Designing a minibinder against a plasmid stabilization protein

Our target was a plasmid stabilization protein from Hyphomicrobiales, possibly a single domain of it. The site lay along the end of a helix, the long loop following it, and a neighbouring strand.

The target sequence: MIYYLLPRAEEDIEQIGDYLAERSPPAAARLVEAFHEKWLRLTHFPHLGIEREDIMPGIQHVVVADYVALYRVTEEGIEIVRVFHGHRHITAGHL

The starting binder, 83 residues long: SINLPGLTVDEEDVEEFSKVVKAINKVLRAKEPKLKDAKKELKKLISFFDKMEKEGKSDFIKMFKDEYENYKDSLNDLIEKLQ

Here is the predicted structure of the unmutated complex.
């Protein structure tokens, strides 16, 4: 099983990383590593995320530091859909 | 066993955790969740991780710390809402 990021998720992570890197390049590096480590874990344990049927069928979420990652399990693997700051209320319109 | 960079966990422990998580998700997605059910699942989650700690399963605890806290927070939020 593999993982892949949708273009919007890549943009989300890039913006988060760039913002943090302006303040602390080491902290940005650690966060990016934490994201990749979580994606790898999802390929081994795809169904341990909280189910978010209220957003969209088949959507689950996990937490990485202060961020919430939305993902789906597809035939090809783990699809990372979006990454948001954890206090944000997430709805179908955010996808 | 399941091997990830720097961490090794037993498949039987992961299977048991998966059953715990499945039961929690059933309560969280219920149209009319019951306070008693949410409290029961919270107790089961805490008891499962207490067992992992007592058995010295430090790699398991490190691997799933985020999931443990996330499910615990979600159940506590539901319990508060229902009280």
């Amino acid at each position: 099983m593999i993982y892949y990021l949708l273009p919007r998720a890549e943009e989300d992570i890039e913006q988060i990383g760039d913002y943090l890197a302006e303040r602390s390049p080491p902290a940005a590096a650690r966060l990016v590593e934490a994201f990749h480590e979580k994606w790898l874990r999802l390929t081994h344990f795809p169904h341990l995320g909280i189910e978010r049927e209220d957003i969209m069928p088949g959507i689950q979420h996990v937490v990485v530091a202060d961020y919430v990652a939305l993902y789906r399990v597809t035939e090809e693997g783990i699809e990372i859909v979006r990454v948001f700051h954890g206090h944000r209320h997430i709805t179908a319109g955010h996808l | 066993s399941i091997n990830l960079p720097g961490l090794t966990v037993d498949e039987e422990d992961v299977e048991e955790f998966s059953k715990v998580v499945k039961a929690i998700n059933k309560v969280l997605r219920a149209k009319e969740p019951k306070l008693k059910d949410a409290k029961k699942e919270l107790k089961k989650l805490i008891s499962f991780f207490d067992k992992m700690e007592k058995e010295g399963k430090s790699d398991f605890i490190k691997m799933f710390k985020d999931e443990y806290e996330n499910y615990k927070d979600s159940l506590n939020d539901l319990i508060e809402k229902l009280q």

Every structure and every effect on binding here was a computed estimate, presumably a reasonable one, and nothing was measured. The binder faced the target with its first strand and its first and third helices. Each variant was made from the best design so far, the parent, and compared with it.

1. When we introduced I2L, what we saw was looser predicted binding. Ile2, on the binder's first strand, rested against the target's Phe45, and leucine did the same. The two differ only in where they branch, so isoleucine's preference for strands may have mattered, but the contacts did not explain the loss. We kept isoleucine.

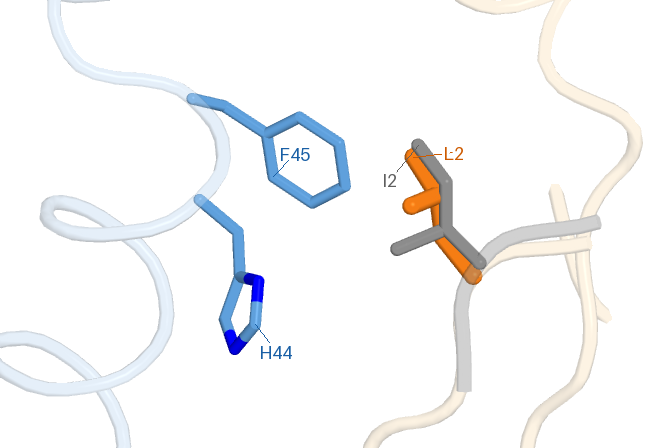
I2L near the target's His44 and Phe45, with the old side chain in gray, the new one in orange and target residues in blue. These views use one predicted model apiece and draw its polar contacts as dashes; the text counts only contacts that most of the models share.

2. Note that N25S was expected to weaken the complex greatly. Asn25, in the binder's first helix, lay against the target's Glu51 and hydrogen-bonded to its backbone. Serine kept both interactions, but farther away the binder's Asp66 lost its salt bridge to target Lys38, and its Asn70 let go of target Ile50 and His61. Perhaps the shorter side chain could reach the loop only by reseating the binder. Asparagine stayed.

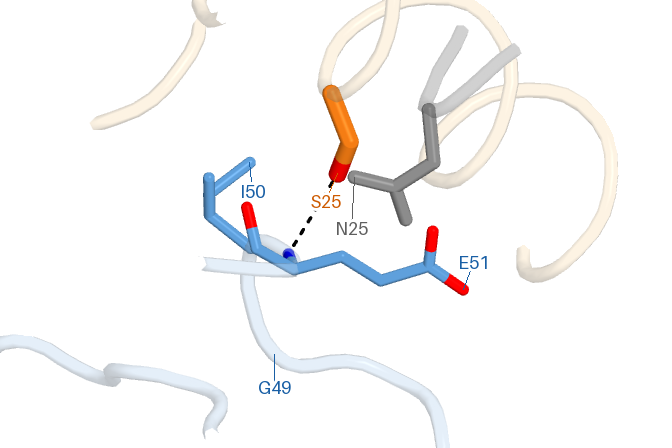
N25S beside the target's Gly49, Ile50 and Glu51.

3. The effect of E67G on predicted binding was strongly negative. Glu67, in the binder's third helix, had formed a salt bridge with the target's Lys38. With glycine, the binder could not be placed reliably, so there were no new contacts to read. Glycine removes the charge and also tends to destabilize helices, and either could have contributed. The edit was dropped.

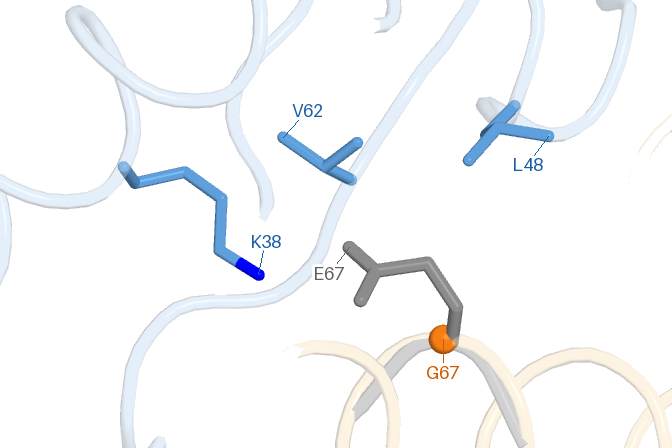
V21 aside, this view shows E67G laid onto the parent's pose, with the target's Lys38, Leu48 and Val62.

4. When the binder took on V21I, its modelled engagement with the target was enhanced. Val21, in the first helix, touched the target's Leu48, and isoleucine kept that contact with an extra carbon. Around it, the binder's Glu67 came against Leu48 while its Phe17 and Tyr71 side chains drew away. The larger hydrophobic group probably fitted this exposed leucine better. This variant became the parent.

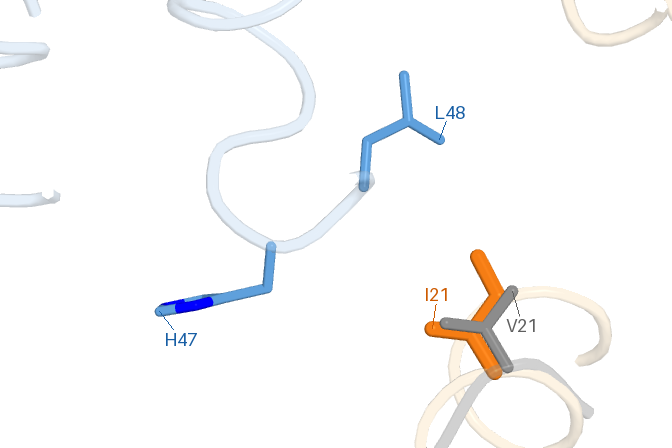
V21I beside the target's His47 and Leu48.

5. Let's talk about K62R, which left predicted binding about where it was. Lys62, in the binder's third helix, only grazed the target's Arg41, and arginine did no more. Trading one long positive side chain for another at the rim apparently gave the target little to distinguish. The parent was retained.

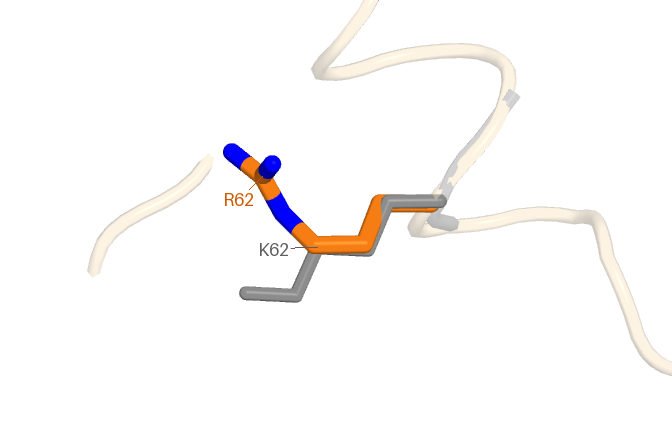
K62R, with no target residue close enough to be drawn.

6. With I21E, the binder appeared in the model to bind far less tightly. Glutamate left the target's Leu48 for Ile50, and the whole pose shifted. The binder lost contacts with target Leu40, and its Arg29 ended up near the like charge of target Arg52. A carboxylate is a poor partner for a leucine, which suggested that position 21 needed to be hydrophobic. Isoleucine remained.

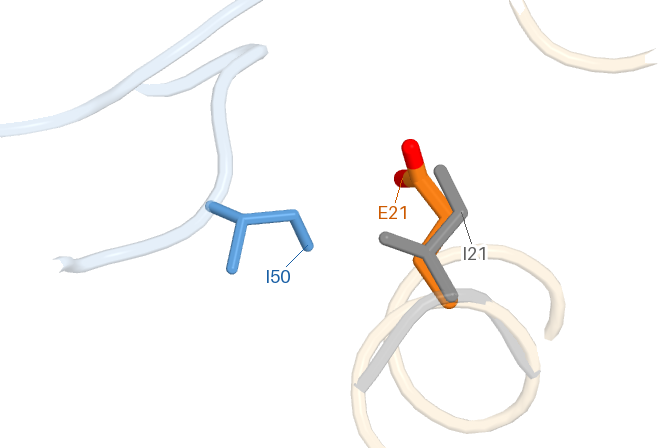
I21E near the target's Ile50, with the parent laid onto the variant's pose.

7. When we introduced V14I, we saw essentially steady predicted binding. Valine and isoleucine, in the binder's first helix, both met the target's Phe45. The binder's Phe17 and Ser18 gained contact with that ring while its Ile2 and Met63 lost it, so the extra carbon seemed to redistribute the packing without improving it. We stayed with valine.

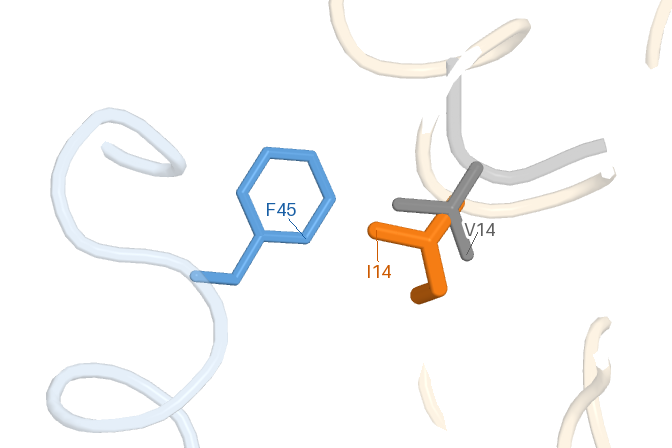
V14I beside the target's Phe45.

8. N25K, we should note, was expected to weaken the complex. Lysine still lay against the target's Glu51, but gave up asparagine's bond to that residue's backbone and bonded instead to target Gln60 and the backbones of His47 and Gly49. The binder's Tyr71 also lost its bond to the backbone of target Ile50. The new bonds, made by a long, flexible side chain, apparently did not repay the old ones. The edit was set aside.

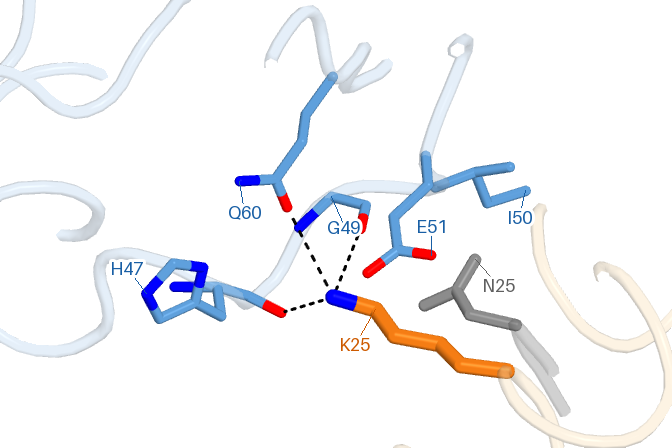
N25K among the target's His47, Gly49, Ile50, Glu51 and Gln60.

9. The computed effect of D66N on binding was sharply negative. Asp66, in the binder's third helix, had paired with the target's Lys38. Asparagine, almost the same shape but neutral, bonded to the backbone of target Val63 instead, and the binder's Asn70 lost its bond to target His61. So close a substitution pointed to the charge as what mattered. Aspartate was kept.

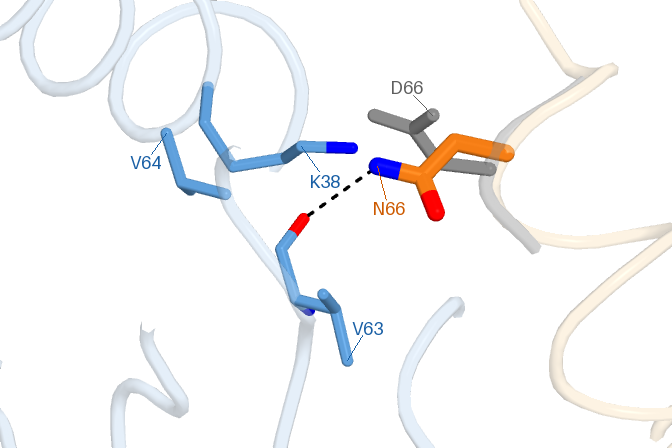
D66N with the target's Lys38, Val63 and Val64.

10. Once the binder took on R29N, its engagement was predicted to be enhanced. Arg29, in the first helix, had made a salt bridge with the target's Glu51. Asparagine gave that up, settled against target Glu51 and Glu53, and hydrogen-bonded to the backbone of both. A short amide gripping the main chain was plausibly worth more than a flexible, exposed charge pair, even on this acidic stretch. This became the new parent, carrying V21I and R29N.

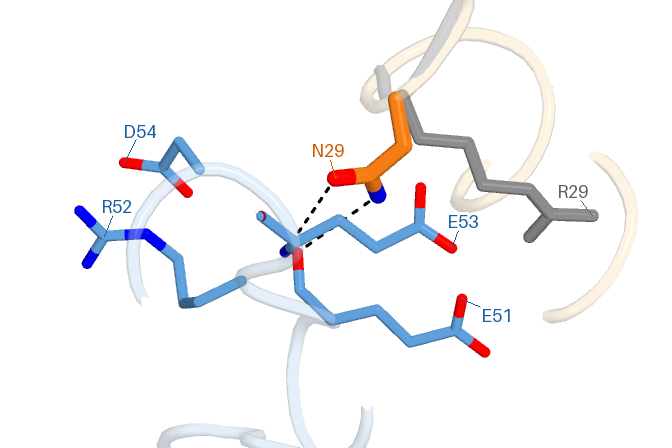
R29N along the target's Glu51, Arg52, Glu53 and Asp54.

11. Let's turn to D73S, which made no real difference to predicted binding. Neither aspartate nor serine, at this spot in the binder's third helix, had any lasting contact with the target. That probably explained why this negative charge could be spared. The edit was not carried forward.

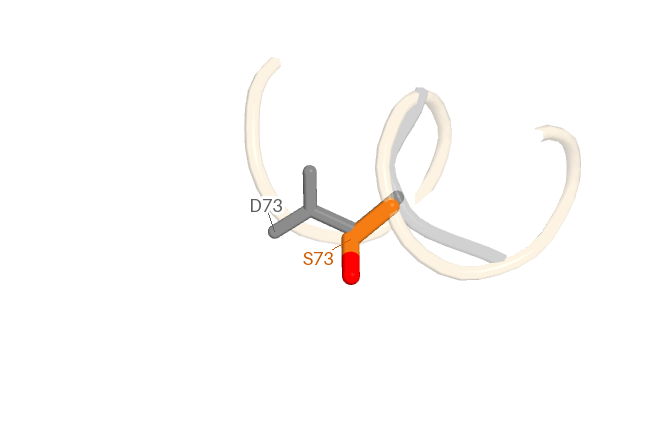
D73S, with no target residue within drawing range.

12. With A23V, the modelled binder appeared to hold the target about as tightly. Position 23 belonged to the binder's first helix, but neither alanine nor valine consistently reached the target, so the added hydrophobic surface presumably had no partner. The parent stood.

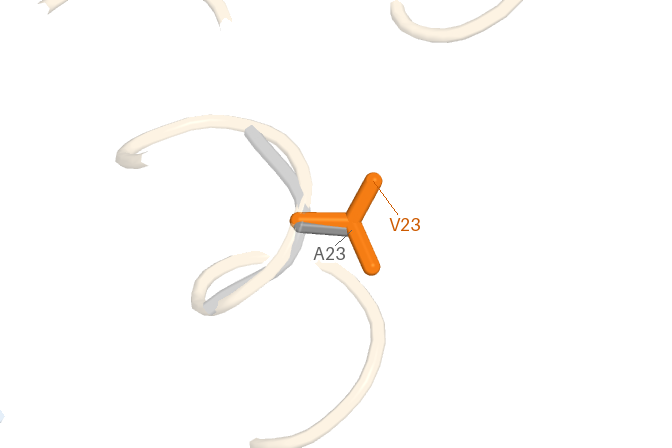
A23V, with no target residue near enough to show.

13. When we introduced N25S again, now alongside Ile21 and Asn29, we saw much looser predicted binding. Serine once more kept asparagine's contacts with the target's Glu51. The binder's Ile24 and Leu28 moved against target Ile50, but its Asn29 no longer lay against Glu51, its Met63 left target Phe45, and its Asp66 again lost target Lys38. The repeat supported the idea that this side chain's length helped seat the whole interface. We kept asparagine.

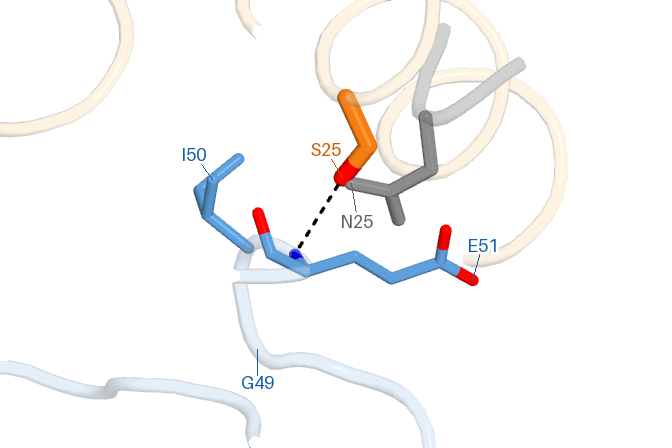
N25S in the later parent, beside the target's Gly49, Ile50 and Glu51.

14. Note that N70L was expected to leave the complex about as stable as before. In this parent, Asn70 of the binder's third helix touched only the target's Val63. Leucine traded that for target Ile50 and His61, and the binder's Leu28 also reached Ile50. There was evidently room here, but hydrophobic contact alone seemed to add little. The edit was not adopted.

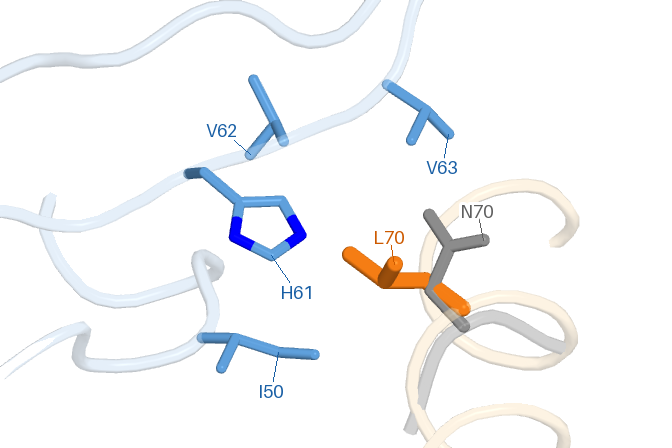
N70L with the target's Ile50, His61, Val62 and Val63.

15. The predicted effect of N25M on binding was severely negative. Methionine has no amide with which to replace the bond from the binder's Asn25 to the backbone of target Glu51, and no trustworthy pose emerged. Taken with serine and lysine, this suggested that the position needed both a hydrogen-bonding group and the right reach. Asparagine stayed in place.

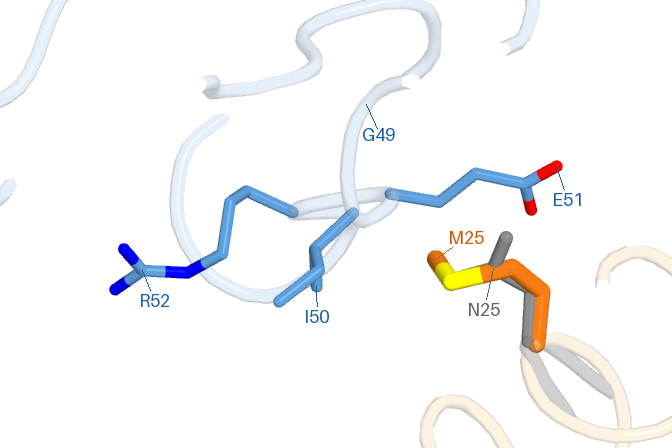
N25M laid onto the parent's pose, near the target's Gly49, Ile50, Glu51 and Arg52.

16. When the binder took on D66F, its computed engagement was badly impaired. Phenylalanine leaned against the target's Val63, but aspartate's salt bridge with target Lys38 was gone. A small polar replacement and a large aromatic one had now fared alike, which strengthened the case for a negative charge here. We retained aspartate.

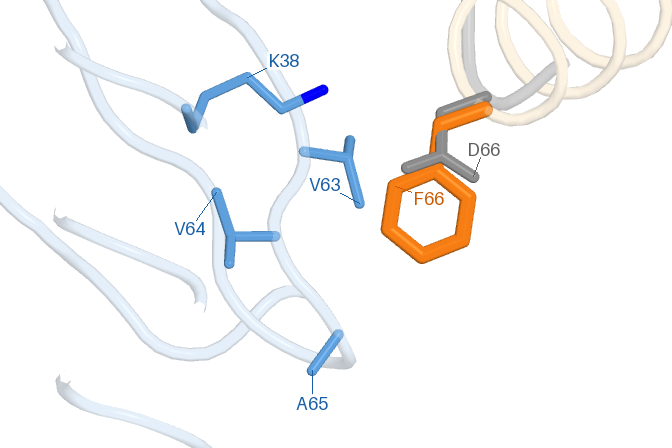
D66F near the target's Lys38, Val63, Val64 and Ala65.

17. Let's consider F64R, which was predicted to hurt binding greatly. Phe64, in the binder's third helix, had spanned the target's Phe45 and Leu48. With arginine, there was no dependable placement of the binder. Putting a charge into that hydrophobic cluster was probably costly, and may have disturbed the binder's own core too. The edit was discarded.

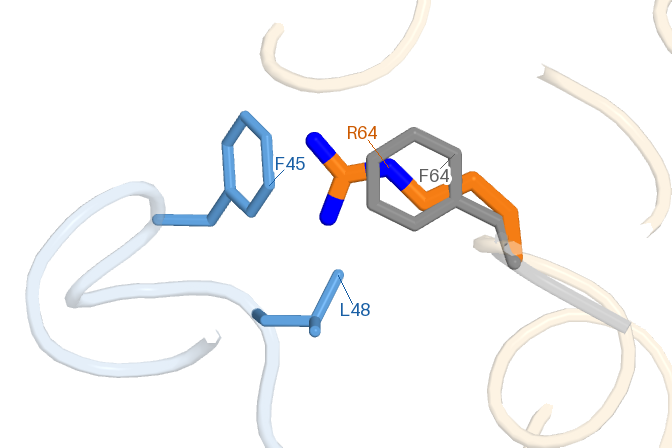
F64R laid onto the parent's pose, with the target's Phe45 and Leu48.

18. With Y71W, the binder appeared to bind much less tightly in the prediction. Tyr71, in the third helix, had rested against the target's Ile50 and hydrogen-bonded to the backbone of Leu48, Gly49 and Ile50. Tryptophan touched Gly49 and Ile50 but kept only the bond to Leu48. Its bulkier ring, with a nitrogen that can only donate, probably could not imitate a hydroxyl that both donates and accepts. Tyrosine was kept.

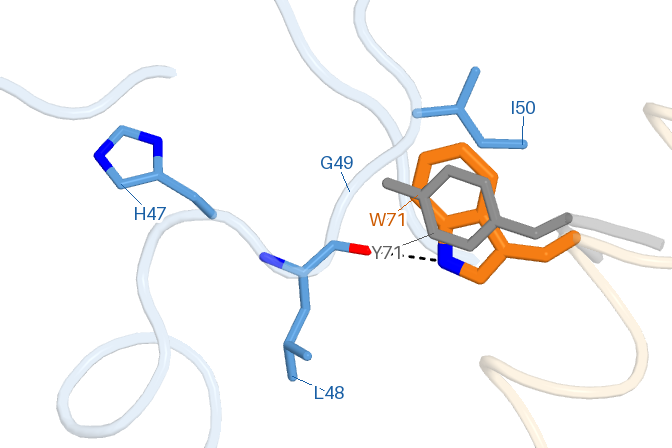
Y71W against the target's His47, Leu48, Gly49 and Ile50.

19. When we introduced N70E, what we saw was tighter predicted binding. Where the binder's Asn70 had touched only target Val63, glutamate also lay against target Ile50, His61 and His87, and hydrogen-bonded to both histidines. Leucine had reached Ile50 and His61 without benefit, so the gain likely came from the longer reach and a carboxylate suited to histidine partners. This edit was carried forward.

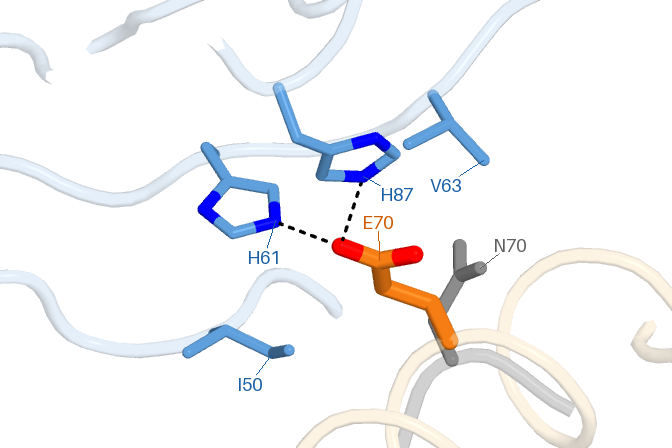
N70E among the target's Ile50, His61, Val63 and His87.

That variant was the best design overall, combining V21I, R29N and N70E. It was predicted to bind far better than the starting design, and its interface was modelled with confidence.

Its sequence: SINLPGLTVDEEDVEEFSKVIKAINKVLNAKEPKLKDAKKELKKLISFFDKMEKEGKSDFIKMFKDEYEEYKDSLNDLIEKLQ

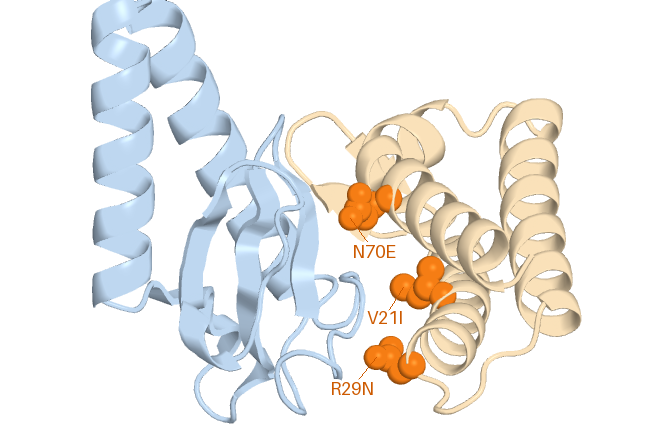
The whole final complex, with the target in pale blue, the binder in pale orange and the side chains that differ from the start as orange spheres.

So what did this target want from a binder? The predictions favored hydrophobic cover for its Phe45 and Leu48, with isoleucine at binder positions 2 and 21, phenylalanine at 64, and either valine or isoleucine at 14. Along the target's loop from Leu48 to Glu53, they favored side chains that hydrogen-bond to the backbone: asparagine at binder positions 25 and 29, and tyrosine at 71. They also favored acidic residues on the binder's third helix, with Asp66 and Glu67 facing target Lys38, and Glu70 reaching target His61 and His87.

The predictions argued against putting a charge into the hydrophobic patch, removing either acid opposite Lys38, or swapping the binder's Asn25 or Tyr71 for side chains of different reach. The edits tried at binder positions 62, 23 and 73, at the rim or away from the target, offered little either way.